Editing a minibinder against a SpoIIAA-like protein

The target is a SpoIIAA-like protein from Pontibacter.

Target sequence: MILLQNSILRLEYNPATDILQVRYPDLQRYHLSEIRHSLQIMVETIRNYDVRKLMLDARTTSIEIEEEENRQLTLELAGMLSKTRLTKVARVQPSDPEKESRAQRNIEAARKAGILNYEVGTFTTPEEALIWLKA

Starting binder sequence: QEEEVEEEMRRFLRMLGELIRELRALKGPTPGQAREILEILRSMKESVREHFPEEEPSEEKEAILKRLFRLIDYYEQKARELLEEEEEEEEEQ

The two are predicted to dock like this:
Amino acid sequence: MILLQNSILRLEYNPATDILQVRYPDLQRYHLSEIRHSLQIMVETIRNYDVRKLMLDARTTSIEIEEEENRQLTLELAGMLSKTRLTKVARVQPSDPEKESRAQRNIEAARKAGILNYEVGTFTTPEEALIWLKA
Amino acid sequence: QEEEVEEEMRRFLRMLGELIRELRALKGPTPGQAREILEILRSMKESVREHFPEEEPSEEKEAILKRLFRLIDYYEQKARELLEEEEEEEEEQ
Repeated sequence: MILLQNSILRLEYNPATDILQVRYPDLQRYHLSEIRHSLQIMVETIRNYDVRKLMLDARTTSIEIEEEENRQLTLELAGMLSKTRLTKVARVQPSDPEKESRAQRNIEAARKAGILNYEVGTFTTPEEALIWLKA
Repeated sequence: QEEEVEEEMRRFLRMLGELIRELRALKGPTPGQAREILEILRSMKESVREHFPEEEPSEEKEAILKRLFRLIDYYEQKARELLEEEEEEEEEQ
């Protein structure tokens, strides 16, 4: 079922598995304010429906902001997600060593900040992520 | 037929999600509002039981019902905590 849809986000929720699937939005400098706002709405929706499992699908996401800006956004999102009852967050990303390396650095930064109170998994296909989220 | 039941369960989940969004927007309900919330949630729980009796549902329908009751129970507990805090403050005066 679709919990919310706007020009940036589409929140697809399966109440049978308690999994929310979201395509991670393109990160463009000129739209960062709107992207942050939409991510806040996503987090509010997670809280309102008490969602426990999240899949963020970045396979088609373009990142057109600087690495430091992306790292700050990642920390902001992780901080907001820590205020939910999520237990697992799956990241789905393309098989790209540079993108994988950046994602790992951003996840480690959030872990060192002590704000990850849920499990984070990284996958290249939604099918693998769904299996892990259902476990 | 199964699609109609699943759609009806999704309708209840959406109605409950909308109610919770409104309640969170209140930014700390009063004890009187907390009592009203409890009554609404209790009525919704009874309505879910009447619309979706617990007789032998499919695994998917049972999972959706568990999500509905989990969400209702969570917000019932939050509202009760607010009322318990009010009772303690009144007794201290």

All structures and binding effects here are model predictions, so experiments might show something different.

Step 1 makes the binder edits Glu60→Phe + Ala63→Met, and the result is a poorer predicted binder. Both original residues sit in helix 3 against target Ala16. The variant cannot be placed reliably, so its contacts are unknown, though larger side chains may crowd this spot. The starting design remains the incumbent, the best so far.

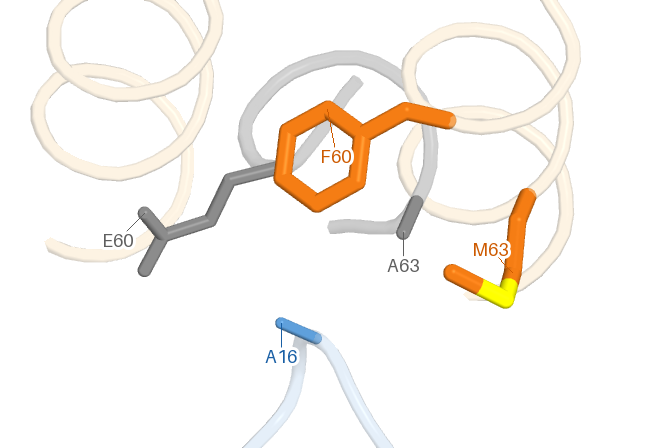
Glu60→Phe and Ala63→Met beside target Ala16, with old side chains in gray, new ones in orange and target residues in blue. Dashes in these pictures mark polar contacts in a single prediction; a bond that most other predictions lack is treated as absent in the text.

Step 2, Arg14→Glu + Leu71→Ile + Tyr75→Ile, is a predicted loss. In helix 1, binder Arg14 lies against target Met1 and hydrogen-bonds to the backbone of target Ile2. In helix 3, Leu71 meets target Tyr49, and Tyr75 bonds to the backbone of target Arg47. Glutamate and isoleucine side chains cannot donate those bonds, which may matter, but the new binding arrangement is uncertain.

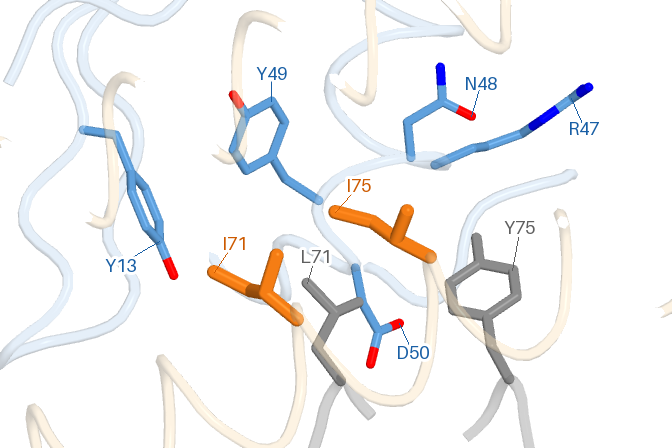
Leu71→Ile and Tyr75→Ile near target Arg47, Asn48 and Tyr49.

In step 3, Glu18→Lys + Arg67→Glu, predicted binding is reduced. Binder Glu18 only grazes target Tyr49, whereas Arg67 in helix 3 forms a salt bridge with target Asp18. No dependable complex emerges, but turning that attraction into repulsion is a plausible cost.

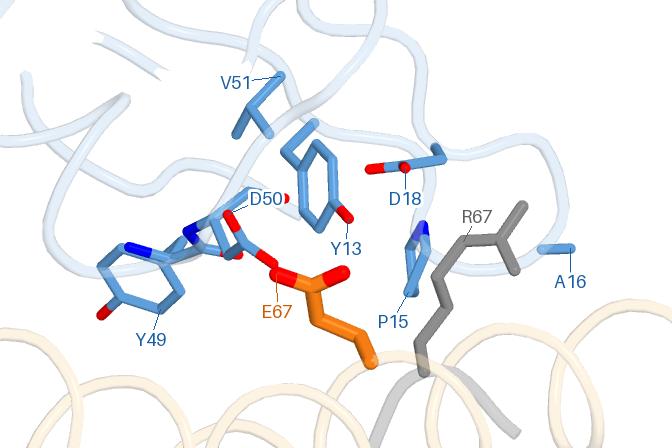
Arg67→Glu, overlaid on the earlier pose, near target Pro15, Asp18 and Asp50.

Step 4, Glu56→Gly + Leu71→Val, gives a better predicted binder, which becomes the incumbent. Binder position 56 is in a loop and has no lasting target contact in either form. Leu71 rests on target Tyr49, while the shorter valine only brushes target Tyr49 and Asp50. These contacts do not explain the gain.

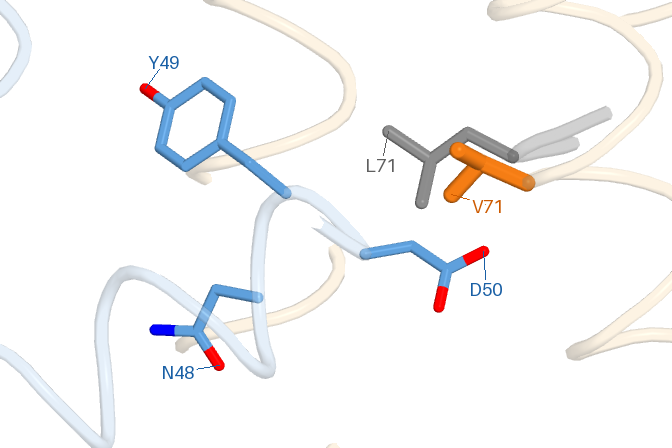
Leu71→Val beside target Asn48, Tyr49 and Asp50.

Step 5 tries Ala63→Ile + Tyr75→Phe and brings a large predicted loss. Isoleucine adds branched bulk where alanine meets target Ala16, and phenylalanine lacks the hydroxyl that can bond to the backbone of target Arg47. Without a trustworthy structure of the variant, crowding at binder position 63 is only a suspicion.

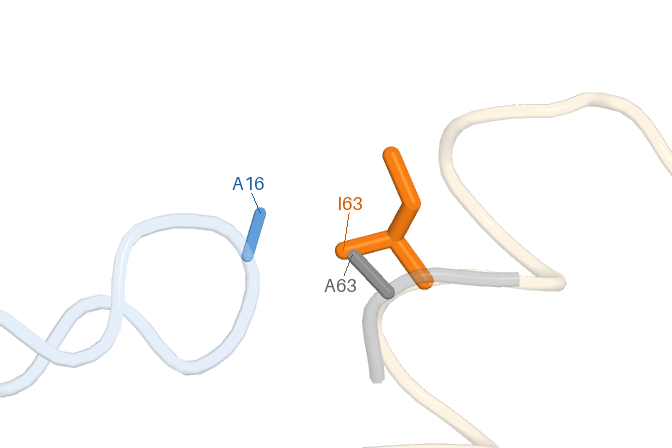
Ala63→Ile beside target Ala16.

With Glu60→Asp + Ala63→Asp + Ile64→Met, the step 6 design is predicted to bind much more weakly. All three original residues touch target Ala16, and Ile64 also covers target Pro15. The variant's placement is unresolved, but a charged aspartate could be costly to strip of water against this nonpolar patch.

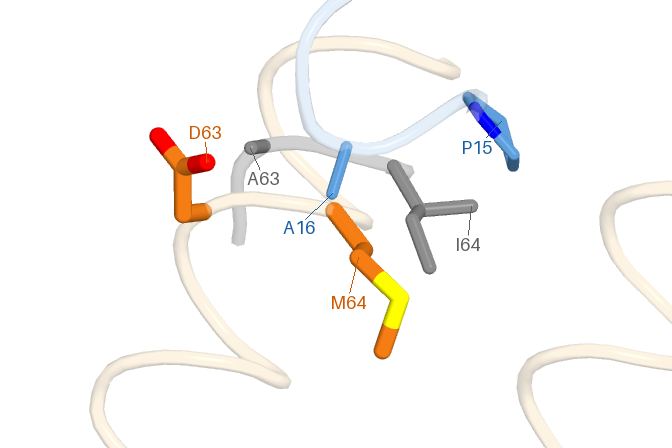
Ala63→Asp and Ile64→Met, overlaid on the earlier pose, beside target Pro15 and Ala16.

Step 7 makes Arg21→Ser + Tyr75→Asn, and predicted binding is improved, so both edits are kept. Arg21 in helix 1 leans on target Asn48, which serine hardly reaches. Binder Asn75 gives up the backbone bond to target Arg47 without finding a steady partner, and binder Leu13 loses contact with target Met1. Smaller side chains may let the helices settle more comfortably, but the contacts offer no clear reason.

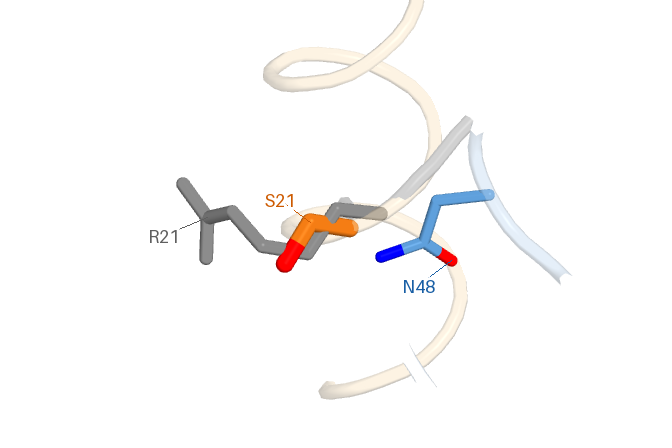
Arg21→Ser beside target Asn48.

Step 8, Arg14→Tyr + Arg70→Gly, yields a far poorer predicted binder. Tyrosine touches target Met1 and Leu3 but drops the backbone bond to target Ile2. Glycine removes the salt bridges from helix 3 to target Asp18 and Asp50, and its flexibility may also weaken the helix. New bonds from binder Arg67 to the target backbone at Tyr49 and Asp50 apparently fail to compensate.

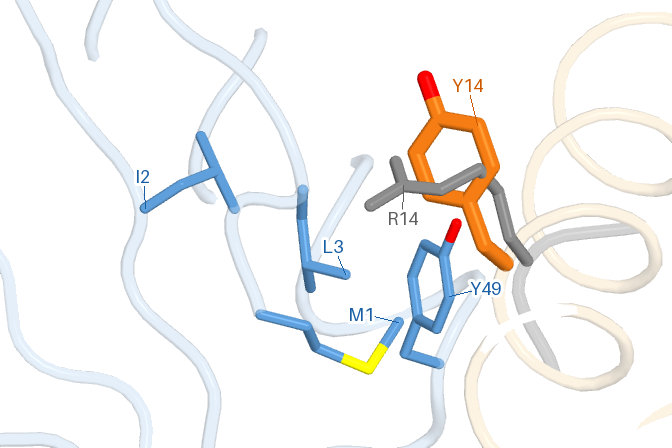
Arg14→Tyr among target Met1, Ile2, Leu3 and Tyr49.

In step 9, Arg10→Glu + Arg67→His, predicted binding is essentially unchanged, and the incumbent stays. Binder position 10, in helix 1, touches target Met1 with either side chain. Arg67 contacts target Pro15 and pairs with target Asp18, while histidine instead hydrogen-bonds to target Tyr13 and the backbone of target Tyr49. One set of polar contacts may be substituting for another.

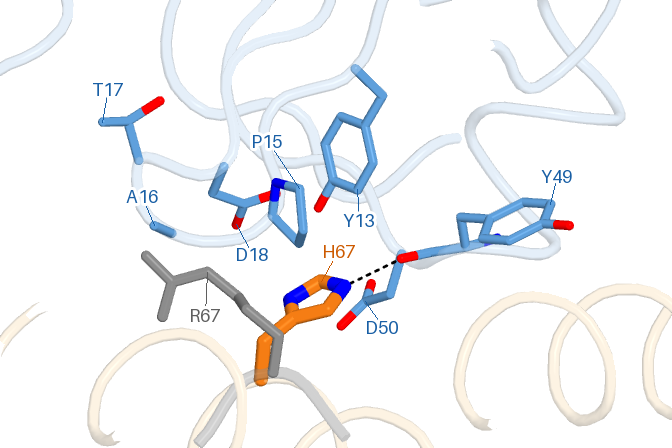
Arg67→His near target Tyr13, Pro15, Asp18 and Tyr49.

Step 10 combines Met9→Arg + Ala25→Arg + Arg67→His, and predicted binding is greatly reduced. Neither binder Met9 in helix 1 nor Ala25 in a loop steadily touches the target, and the variant finds no convincing placement. Histidine at 67 is tolerated in step 9, so suspicion leans toward the new arginines or the combination.

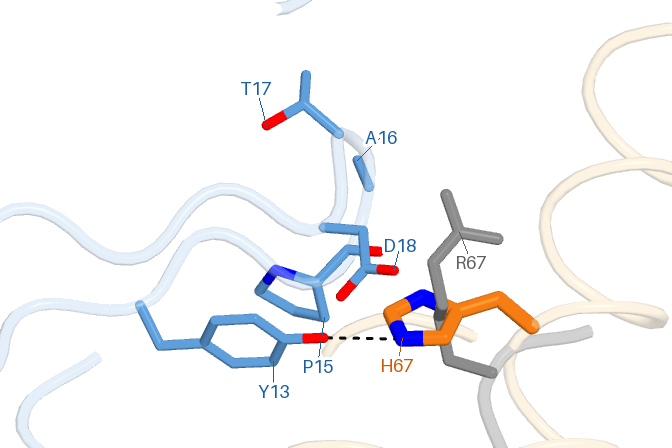
Arg67→His near target Tyr13, Pro15 and Asp18.

Step 11, Ile64→Tyr + Val71→Gln, is a large predicted loss. Tyrosine still covers target Pro15 and Ala16. Glutamine presses more fully than valine on target Tyr49 and Asp50, and adds a bond to the backbone of target Asn48. The contacts do not account for the loss, a reminder that extra interactions need not make a better design.

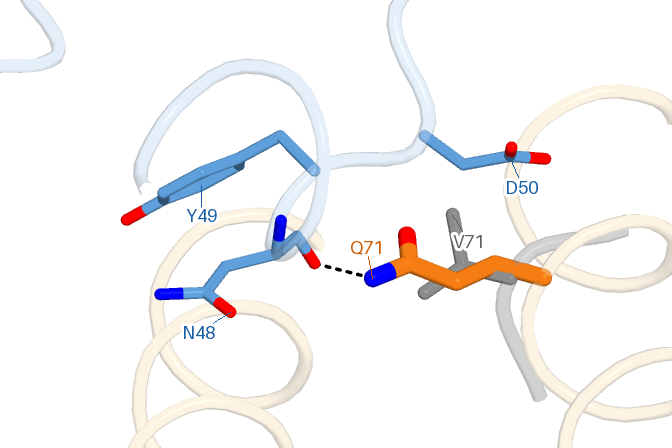
Val71→Gln beside target Asn48, Tyr49 and Asp50.

With Leu16→Ile + Ile20→Ala + Ala25→Arg, the step 12 design is predicted to bind more tightly and becomes the incumbent. Binder positions 16 and 25 have no steady target contact before or after, while Ala20 in helix 1 touches target Asn48 as isoleucine does. Binder Arg24 loses its hydrogen bond to that asparagine, binder Asn75 gains one to its backbone, and binder Tyr74 now meets target Asp50. Less bulk at position 20 may permit this adjustment, although no edit is tested alone.

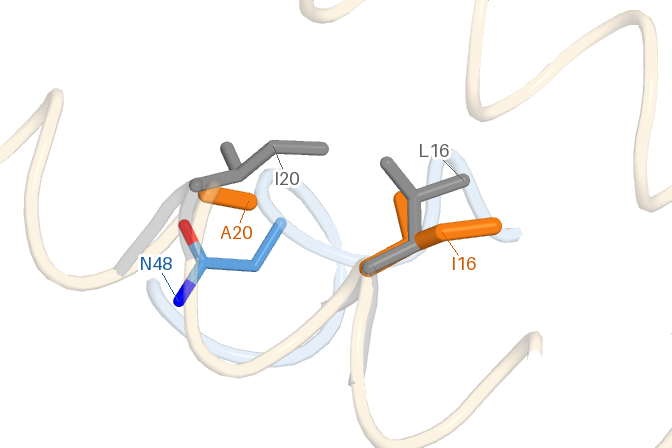
Leu16→Ile and Ile20→Ala with target Asn48.

Step 13, Glu2→Leu + Arg14→Phe, produces a poorer predicted binder. Binder position 2 in helix 1 has no stable target partner either way. Phenylalanine keeps contact with target Met1, and its backbone bonds to target Tyr49, but arginine's bond to target Ile2 disappears. As in step 8, a ring seems to replace only part of what arginine does.

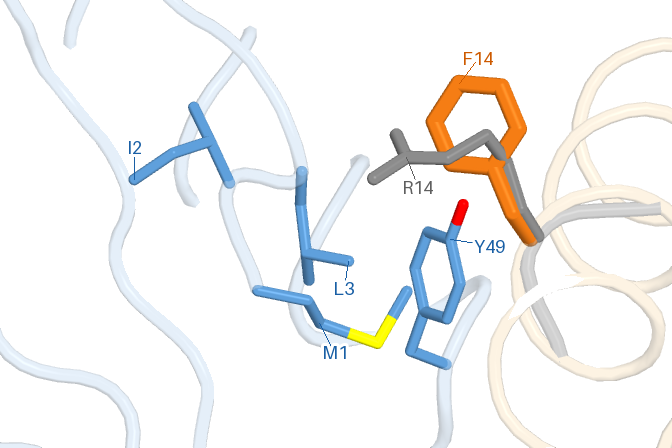
Arg14→Phe among target Met1, Ile2, Leu3 and Tyr49.

Step 14 makes Met9→Arg + Arg10→Glu, and predicted binding falls steeply. Binder position 9 still has no lasting contact, and position 10 loses its hold on target Met1. Glu10 is tolerated in step 9, whereas Arg9 also appears in step 10, so methionine may matter indirectly, perhaps by supporting the binder's fold.

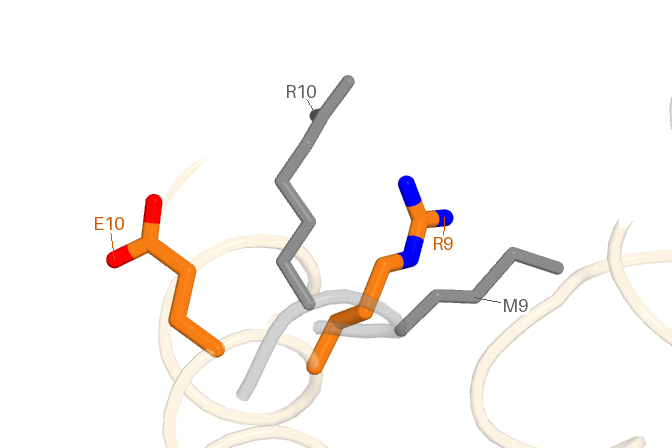
Met9→Arg and Arg10→Glu, with the old binder overlaid on the new pose and no target residue near enough to draw.

Step 15, Glu60→Tyr + Val71→Ile, gives a much poorer predicted binder. The edited positions keep their respective partners, target Ala16 and Tyr49. In helix 1, however, Leu13 loses target Tyr13 and Arg14 loses target Met1 and Ile2, while Met9 reaches target Pro15 and the Leu13 backbone bonds to target Tyr49. Added bulk on helix 3 may shift the whole binder.

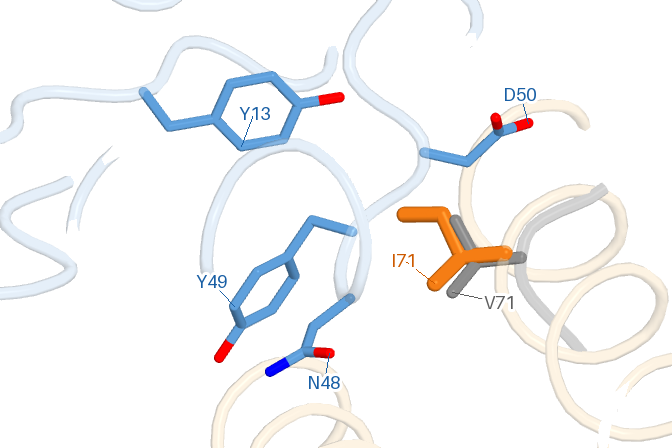
Val71→Ile near target Tyr13, Asn48, Tyr49 and Asp50.

In step 16, Met9→Arg + Arg10→Glu + Arg14→Phe brings a large predicted loss. None of the new residues holds a target contact, whereas both original arginines rest on target Met1 and Arg14 bonds to target Ile2. Releasing the target's N-terminus probably contributes.

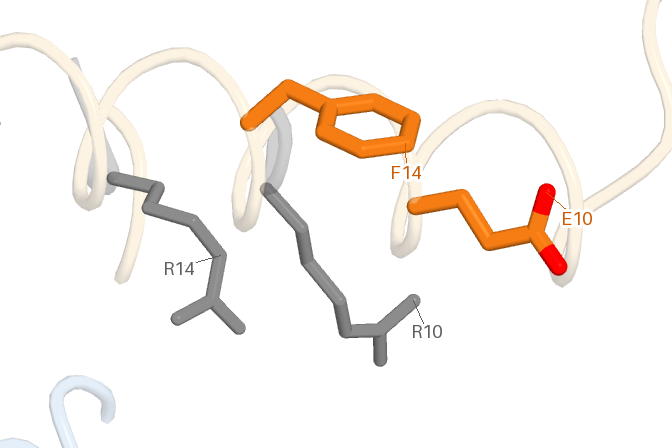
Arg10→Glu and Arg14→Phe, with the old binder overlaid on the new pose and no target residue near enough to draw.

The best design is the one from step 12, a far better predicted binder than the start, with a confidently modelled interface. It carries Leu16→Ile + Ile20→Ala + Arg21→Ser + Ala25→Arg + Glu56→Gly + Leu71→Val + Tyr75→Asn.

Final binder sequence: QEEEVEEEMRRFLRMIGELASELRRLKGPTPGQAREILEILRSMKESVREHFPEEGPSEEKEAILKRLFRVIDYNEQKARELLEEEEEEEEEQ

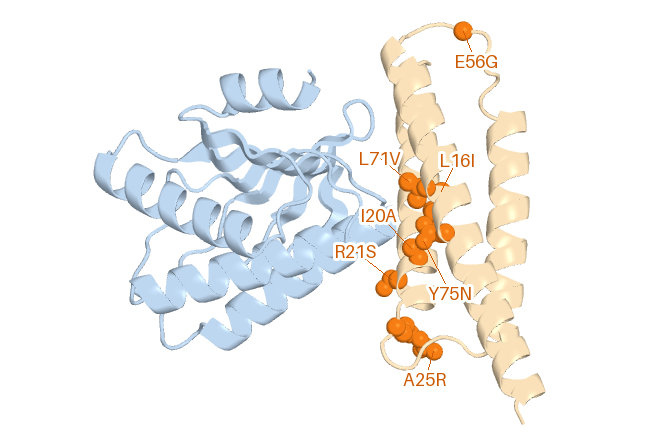
The final complex, with the target in pale blue, the binder in pale orange and side chains that differ from the start as orange spheres.

Because the edits come in groups, preferences at single positions are inferences. On binder helix 1, the predictions favor Arg10 and Arg14 at the target's N-terminus, with Arg14 donating a hydrogen bond to its backbone, and nonpolar Leu13 against target Met1, Tyr13, Pro15 and Tyr49. On helix 3, they favor keeping Glu60, small Ala63 and nonpolar Ile64 around target Ala16, and Tyr74 against target Asp50 and Arg85. Binder Arg67 and Arg70 supply positive charge to the patch formed by target Asp18 and Asp50, though histidine can serve at 67 in one combination. Near target Asn48 and Tyr49, compact binder residues fare best: Ala20, Ser21, Val71 and Asn75. The predictions disfavor designs that add bulk at binder positions 60, 63 or 64, put an acid at 63 or 67, replace Arg14 or Arg70, or introduce arginine at 9.